Mutating a nanobody against a DUF3297 family protein

The starting design is a 120-residue nanobody that sits against a DUF3297 family protein from Limnohabitans, making most of its contacts through CDR3. All structures and effects on binding described here come from computational prediction, and none has been measured.

Target sequence: MTDTTRPELPDHLSIDPRSPHFVAAIFEHDIGIRFNGKERADVEEYCISEGWIKVPAGKTVDRKGNPLMLKLKGKVEAFYK

Starting design: EVQLVESGGGLVQPGGSLRLSCAASGFTFSLYNYAWFRQAPGKEREFVAESRYGRPITYGASVVGRFTMSRDDSKNTVYLQMNSLRAEDTAVYYCAAGSLFSSSGSYAYWGQGTLVTVSS

This is the structural model for those sequences.
Amino acid sequence: MTDTTRPELPDHLSIDPRSPHFVAAIFEHDIGIRFNGKERADVEEYCISEGWIKVPAGKTVDRKGNPLMLKLKGKVEAFYK
Amino acid sequence: EVQLVESGGGLVQPGGSLRLSCAASGFTFSLYNYAWFRQAPGKEREFVAESRYGRPITYGASVVGRFTMSRDDSKNTVYLQMNSLRAEDTAVYYCAAGSLFSSSGSYAYWGQGTLVTVSS
């Protein structure tokens, strides 16, 4: 029936609304990211085909005070809950 | 490093109030989901409250109507206002955070906890 409003999860997605890879409608739903078989709750951007996620680098920030990101290579799965 | 630092715990009499704070750093505050949990001695960790993007705040059944969660993005801080405190609210209270990609109940970052003791 017609009540699914969940868009397909794209290959490349970011939580940052300033990113060209941000899709606001997706975040109306619960999303999980699995990296190398383990669910992670610190993912800020992923790309499934290129096999990476971006997570905060911790206390390092750029010159505007934005957190720097680490890109981790591995197997990425994205899913709705 | 990502940090969540709770504060505001202490000793309070039954019926009293406390306000807990959770200062967050190391990620963009507005792009994360937050929760409060608590753990009393000898008990499992219990859900208290959760703030998820675009959703109403949810509360555990044992605290609904007495506790109010809020957040102030300008201060990178999450709050838990605890009213009508009871002895059974005695616990270490933890702040937790996960990105907007985290599923409900899944958190990457946890604070060290702040102790709340409700006793005469």

Numbering runs sequentially along each chain and follows no antibody scheme. In CDR3, the binder's F101 lies in a largely hydrophobic pocket whose lining includes target I15, F27, I31, I33 and V43, with binder L100 alongside. Binder S99 and S103 make backbone hydrogen bonds to target A41 and I31, respectively. From CDR2, R52 and R55 form salt bridges with target D30, while Y32 in CDR1 hydrogen bonds to target E44.

Each mutant is built on the working design, the best one so far, and compared with it. All mutations are in the binder.

The first mutant combines R to K at position 55, L to I at position 100 and S to H at position 106. In the prediction, it looks like neither a better nor a worse binder than the working design. K55 gives up arginine's contacts with target E28, H29 and D30, I100 still rests on target I15 and F27, and H106 gains a hydrogen bond to target E39. Loss and gain may cancel. The starting design stays.

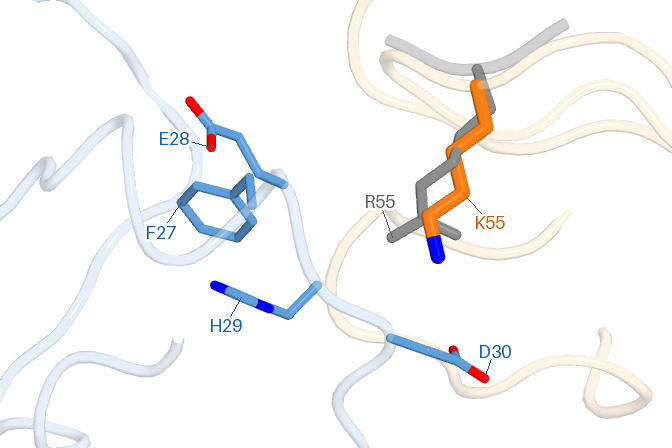
R to K at position 55 near target F27, E28, H29 and D30, with the old side chain gray, the new one orange and target residues blue. Here and below, any dashes link polar atoms that lie close in one sampled model; some don't hold up in repeat predictions, and the text doesn't count them.

When you change A to I at position 108, predicted affinity falls. This CDR3 alanine fits against target A41 and D42, and the mutant cannot be placed reliably. A branched side chain may need more room than the spot offers.

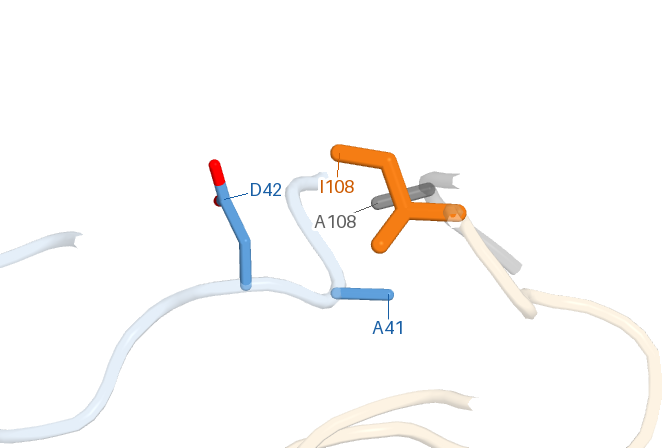
A to I at position 108, beside target A41 and D42.

The model suggests that F to V at position 101, S to W at position 103 and A to V at position 108 together leave affinity far lower than before. No dependable binding arrangement emerges. The pocket residue shrinks while two small interface residues grow, and this mutant cannot separate their effects.

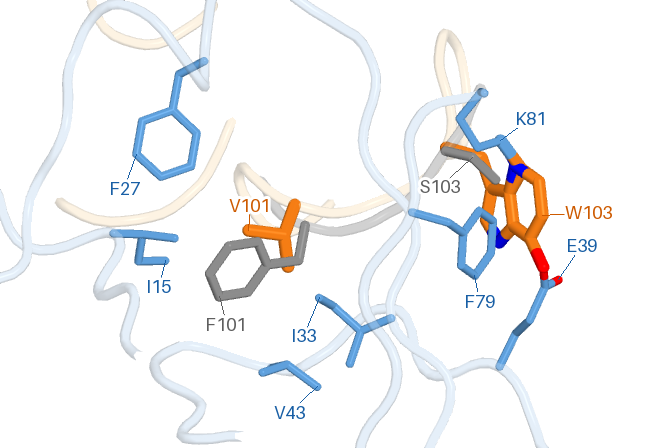
F to V at position 101 and S to W at position 103, with target I15, F27, I33, E39 and K81.

With F to V at position 101 alone, the binder is predicted to grip the target more tightly. Valine touches less of the pocket but keeps target I15, F27, I31, I33 and V43. Binder R55 loses its salt bridge, while binder S104 gains hydrogen bonds to target D30 and K81. The smaller residue may let the loop settle more closely, and the previous loss now points toward positions 103 and 108. V101 enters the working design.

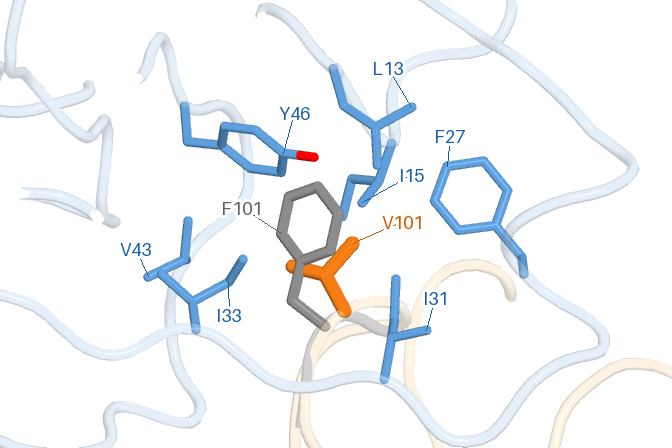
F to V at position 101, among target I15, F27, I31, I33 and V43.

The mutant with S to E at position 103 looks, by prediction, like a far worse binder than the working design. Serine bonds to the backbone of target I31 and to target E39, whereas the mutant has no trustworthy placement. Glutamate would add both length and negative charge beside acidic E39.

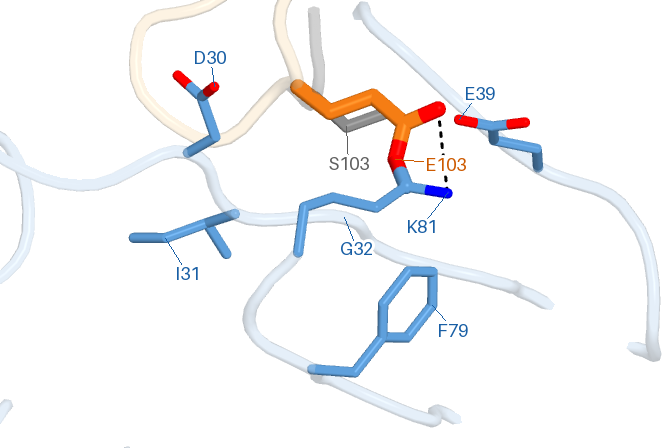
S to E at position 103, near target D30, I31, E39 and K81.

When you put G to Y at position 26 into the binder, computed affinity rises. This CDR1 glycine only grazes target P67, but tyrosine reaches a loop and lies against target G58 and K59. Its ring probably helps by burying fresh surface at the edge of the interface. Y26 is carried forward.

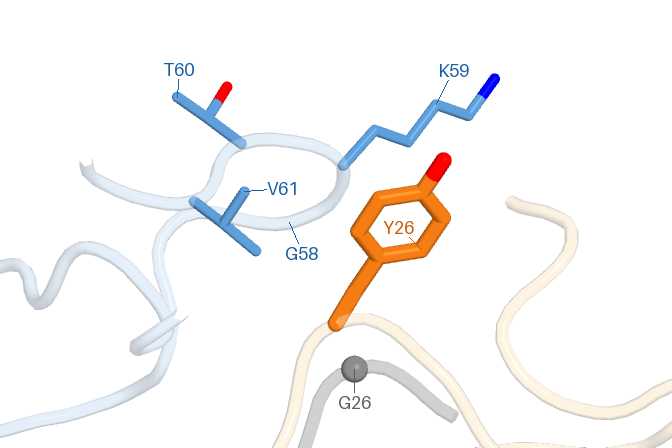
G to Y at position 26, beside target G58, K59, T60 and V61.

The model suggests that S to F at position 103 leaves affinity far lower than before. Serine's contacts with target I31, E39 and K81 again give way to an uncertain placement. Phenylalanine is uncharged, so bulk or the missing hydroxyl is a likelier common cause than charge alone.

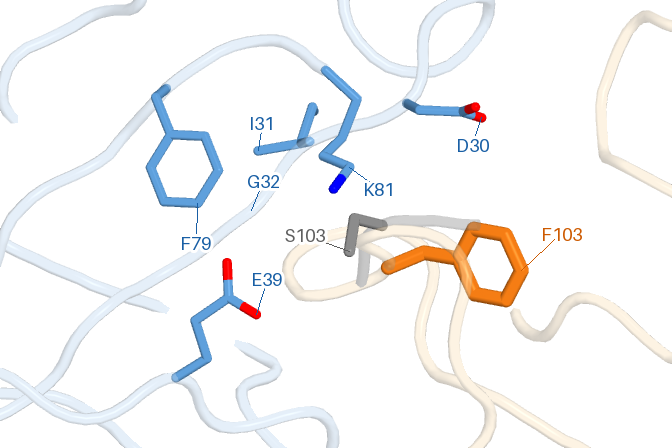
S to F at position 103, near target I31, E39, F79 and K81.

The form carrying G to I at position 54, V to L at position 101 and S to N at position 106 is expected to grip the target more tightly. I54 in CDR2 rests on target E28, L101 extends the pocket contacts to target E44 and Y46, and N106 hydrogen bonds to target E39. Any of these could contribute, and all three join the working design.

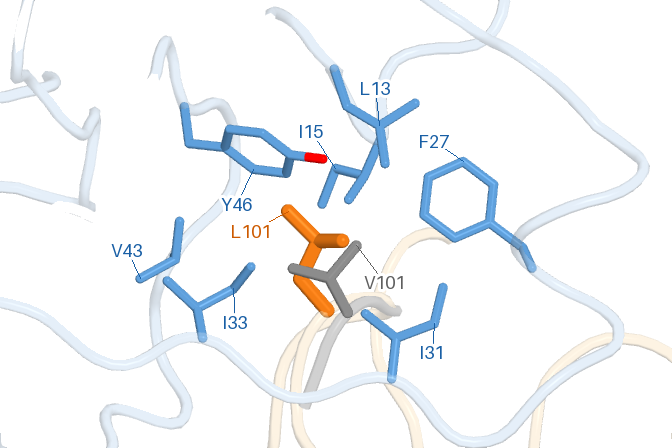
V to L at position 101, among target I15, F27, I31, I33, V43 and Y46.

The mutant with L to F at position 101 looks like a worse binder in the model. The ring reaches further, to target L13, S14 and E45, but binder S104 loses its hydrogen bonds to target D30 and K81. This mirrors the valine result and suggests that touching more of the pocket can cost the loop its fit elsewhere.

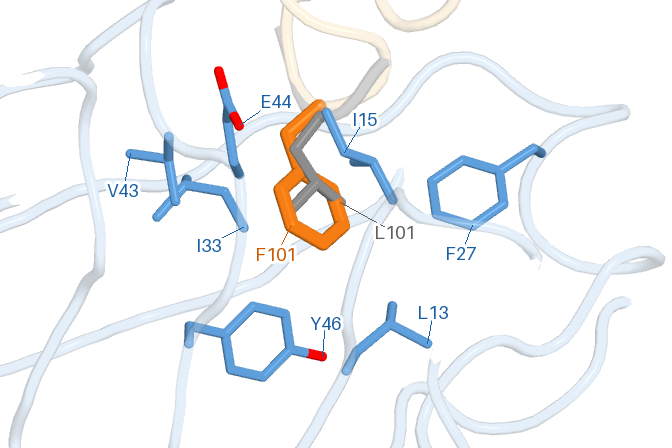
L to F at position 101, among target L13, I15, F27, I33 and Y46.

When you instead change L to T at position 101, predicted affinity falls. Threonine keeps target I31 and I33 and hydrogen bonds to the backbone of target V43, but leaves I15, F27, E44 and Y46 behind. The polar bond apparently cannot repay the lost hydrophobic packing, so leucine stays.

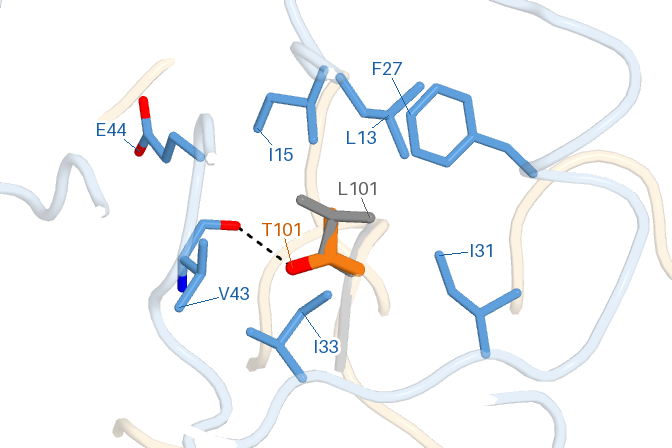
L to T at position 101, among target I15, F27, I31, I33 and V43.

The model suggests that L to W at position 100, L to F at position 101 and S to N at position 103 leave affinity far lower. W100 still meets target I15 and F27. N103 keeps the bond to target E39 but loses the backbone pairing with target I31, and binder S104 loses its bonds too. F101 is already unfavorable alone, and the shares of the other two are unknown.

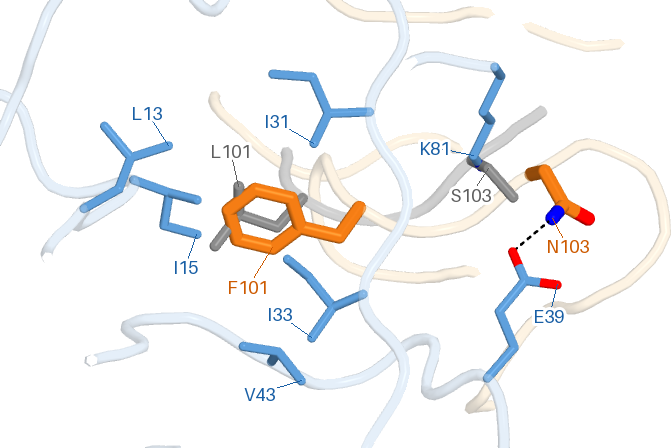
L to F at position 101 and S to N at position 103, with target I15, I31, E39, V43 and K81.

With Y to D at position 53, the binder is predicted to grip the target less tightly. Tyrosine lies on target F27, which aspartate hardly reaches, and neighboring binder I54 slips off target E28. An aromatic ring probably suits this spot better than a short acid facing a phenylalanine and a glutamate.

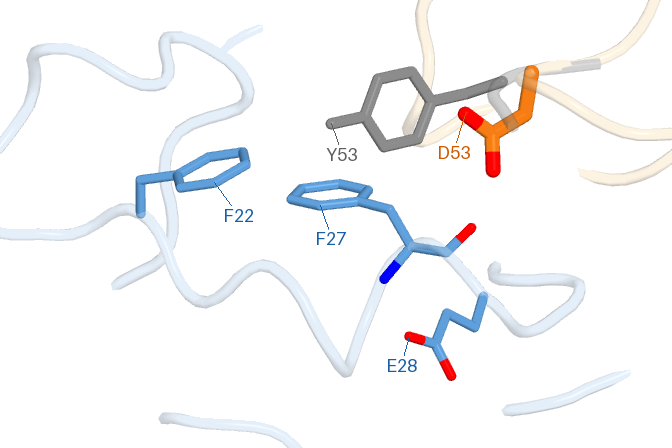
Y to D at position 53, near target F22, F27 and E28.

The mutant with L to D at position 100 is modelled as a far worse binder than the working design. Aspartate still touches target I15 and F27, but pressing a charge against these nonpolar side chains likely strips away its water with nothing in return. Binder S104 also loses hydrogen bonds.

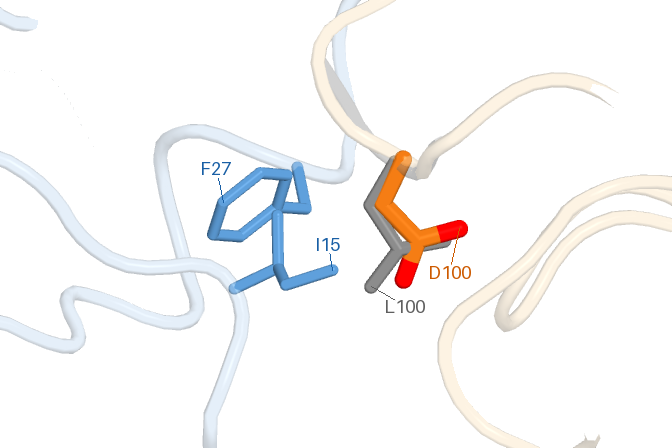
L to D at position 100, against target I15 and F27.

When you combine Y to M at position 26, S to E at position 99 and Y to S at position 109, predicted affinity falls steeply. The complex is too uncertain for new contacts to be read. In the working design, Y26 covers target G58, K59 and V61, S99 bonds to the backbone of target A41 and V43, and Y109 makes little contact. Glutamate beside target D42 is a plausible problem, though it is not tested alone.

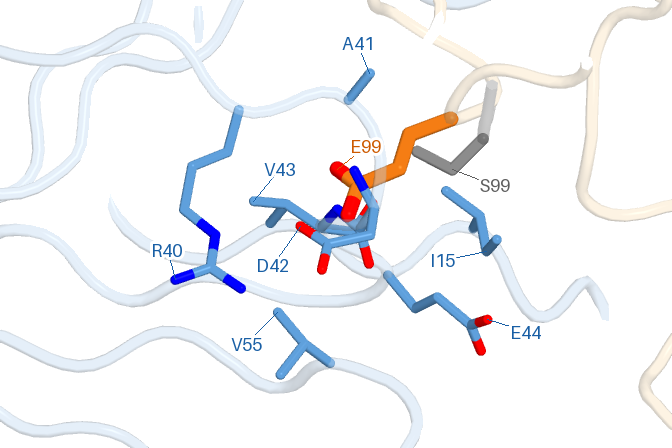
S to E at position 99, with the mutant laid onto the earlier design's pose, near target A41, D42, V43 and E44.

The model suggests that G to M at position 98 leaves affinity far lower than before. Both residues only brush target A41, so direct contacts do not explain the drop. Binder L101 loses target I33 and binder S104 loses bonds to target D30, hinting that CDR3 relies on glycine's small size or backbone freedom for its shape.

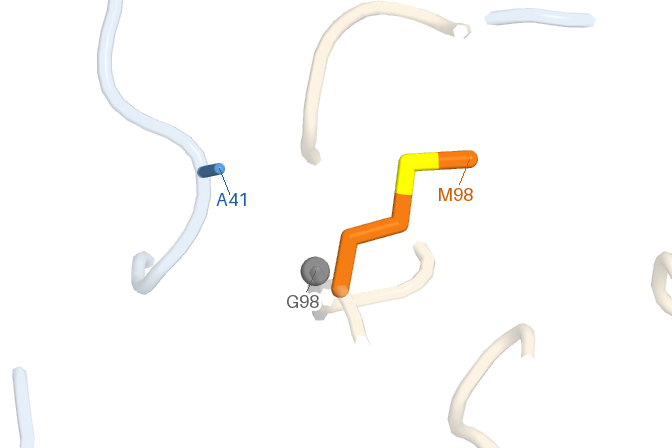
G to M at position 98, near target A41.

The form with Y to R at position 32 is expected to grip the target less tightly. Arginine replaces tyrosine's hydrogen bond and packing against target E44 with a salt bridge. Meanwhile binder Y26 loses target G58 and K59, and binder L31 loses target I15. The charge pairing seems not to make up for a poorer seating of CDR1.

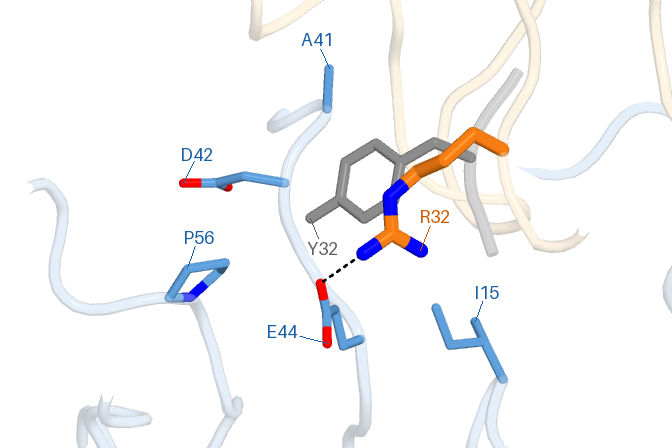
Y to R at position 32, near target I15, D42, E44 and P56.

The mutant with R to T at position 52 looks, by prediction, like a far worse binder. The salt bridge to target D30 disappears, and short, neutral threonine finds no lasting contact. Binder Y26 also loses target G58 and K59, suggesting that the bridge helps orient the whole nanobody.

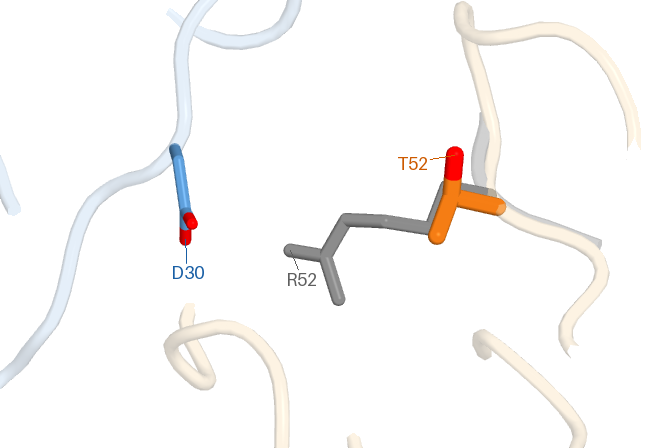
R to T at position 52, near target D30.

When you introduce L to F at position 100, S to V at position 102 and Y to A at position 109, computed affinity falls sharply. F100 and V102 keep their predecessors' partners, target I15 and F27 for the former and A41 for the latter, while A109 stays clear of the target. Binder S104 again loses its bonds to target D30. The loop may shift, but no single mutation can be blamed.

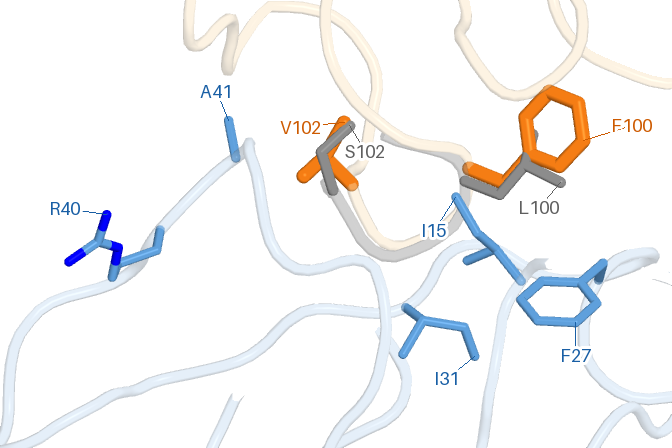
L to F at position 100 and S to V at position 102, with target I15, F27, I31 and A41.

The model suggests that L to T at position 31, Y to F at position 32 and S to T at position 103 leave affinity lower than before. T31 keeps target I15 and P17, and T103 preserves serine's bonds while adding contact with target F79. F32, lacking a hydroxyl, loses the hydrogen bond to target E44, and binder Y26 loses target G58 and K59. These CDR1 losses may explain the result, although the mutations are not separated.

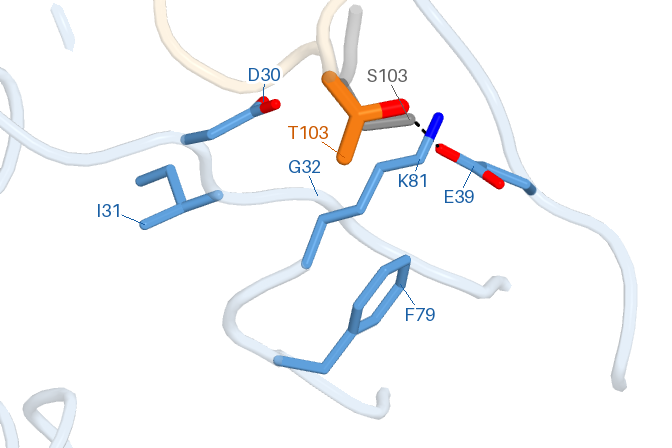
S to T at position 103, near target I31, E39, F79 and K81.

The best design overall carries G to Y at position 26, G to I at position 54, F to L at position 101 and S to N at position 106. Its interface is modelled with confidence, and it is predicted to bind far better than the starting design.

Final design: EVQLVESGGGLVQPGGSLRLSCAASYFTFSLYNYAWFRQAPGKEREFVAESRYIRPITYGASVVGRFTMSRDDSKNTVYLQMNSLRAEDTAVYYCAAGSLLSSSGNYAYWGQGTLVTVSS

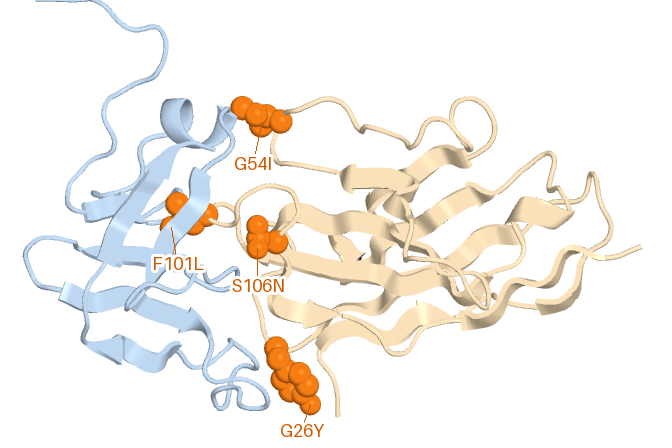
The whole final complex, with the target pale blue, the binder pale orange and side chains that differ from the start as orange spheres.

Against this target, the predictions favor a medium-sized aliphatic side chain at binder position 101 and a hydrophobic neighbor such as leucine at 100, covering the patch around target I15 and F27. Phenylalanine or threonine at 101 fares worse, and aspartate at 100 far worse. The surrounding CDR3 residues do best kept small: glycine at 98, alanine at 108, and serines at 99, 103 and 104 that hydrogen bond to the target. Bulky or acidic replacements at 103 are especially worth avoiding.

Outside CDR3, the predictions favor arginine at 52 for target D30, tyrosine at 53 for target F27, tyrosine at 32 for target E44, and tyrosine at 26 for the target loop around G58. I54 and N106 add contacts with target E28 and E39, though their individual worth is unknown. Extra contacts or a new salt bridge do not ensure higher predicted affinity, and the favored side chains tend to fit their own site while leaving the rest of the interface in place.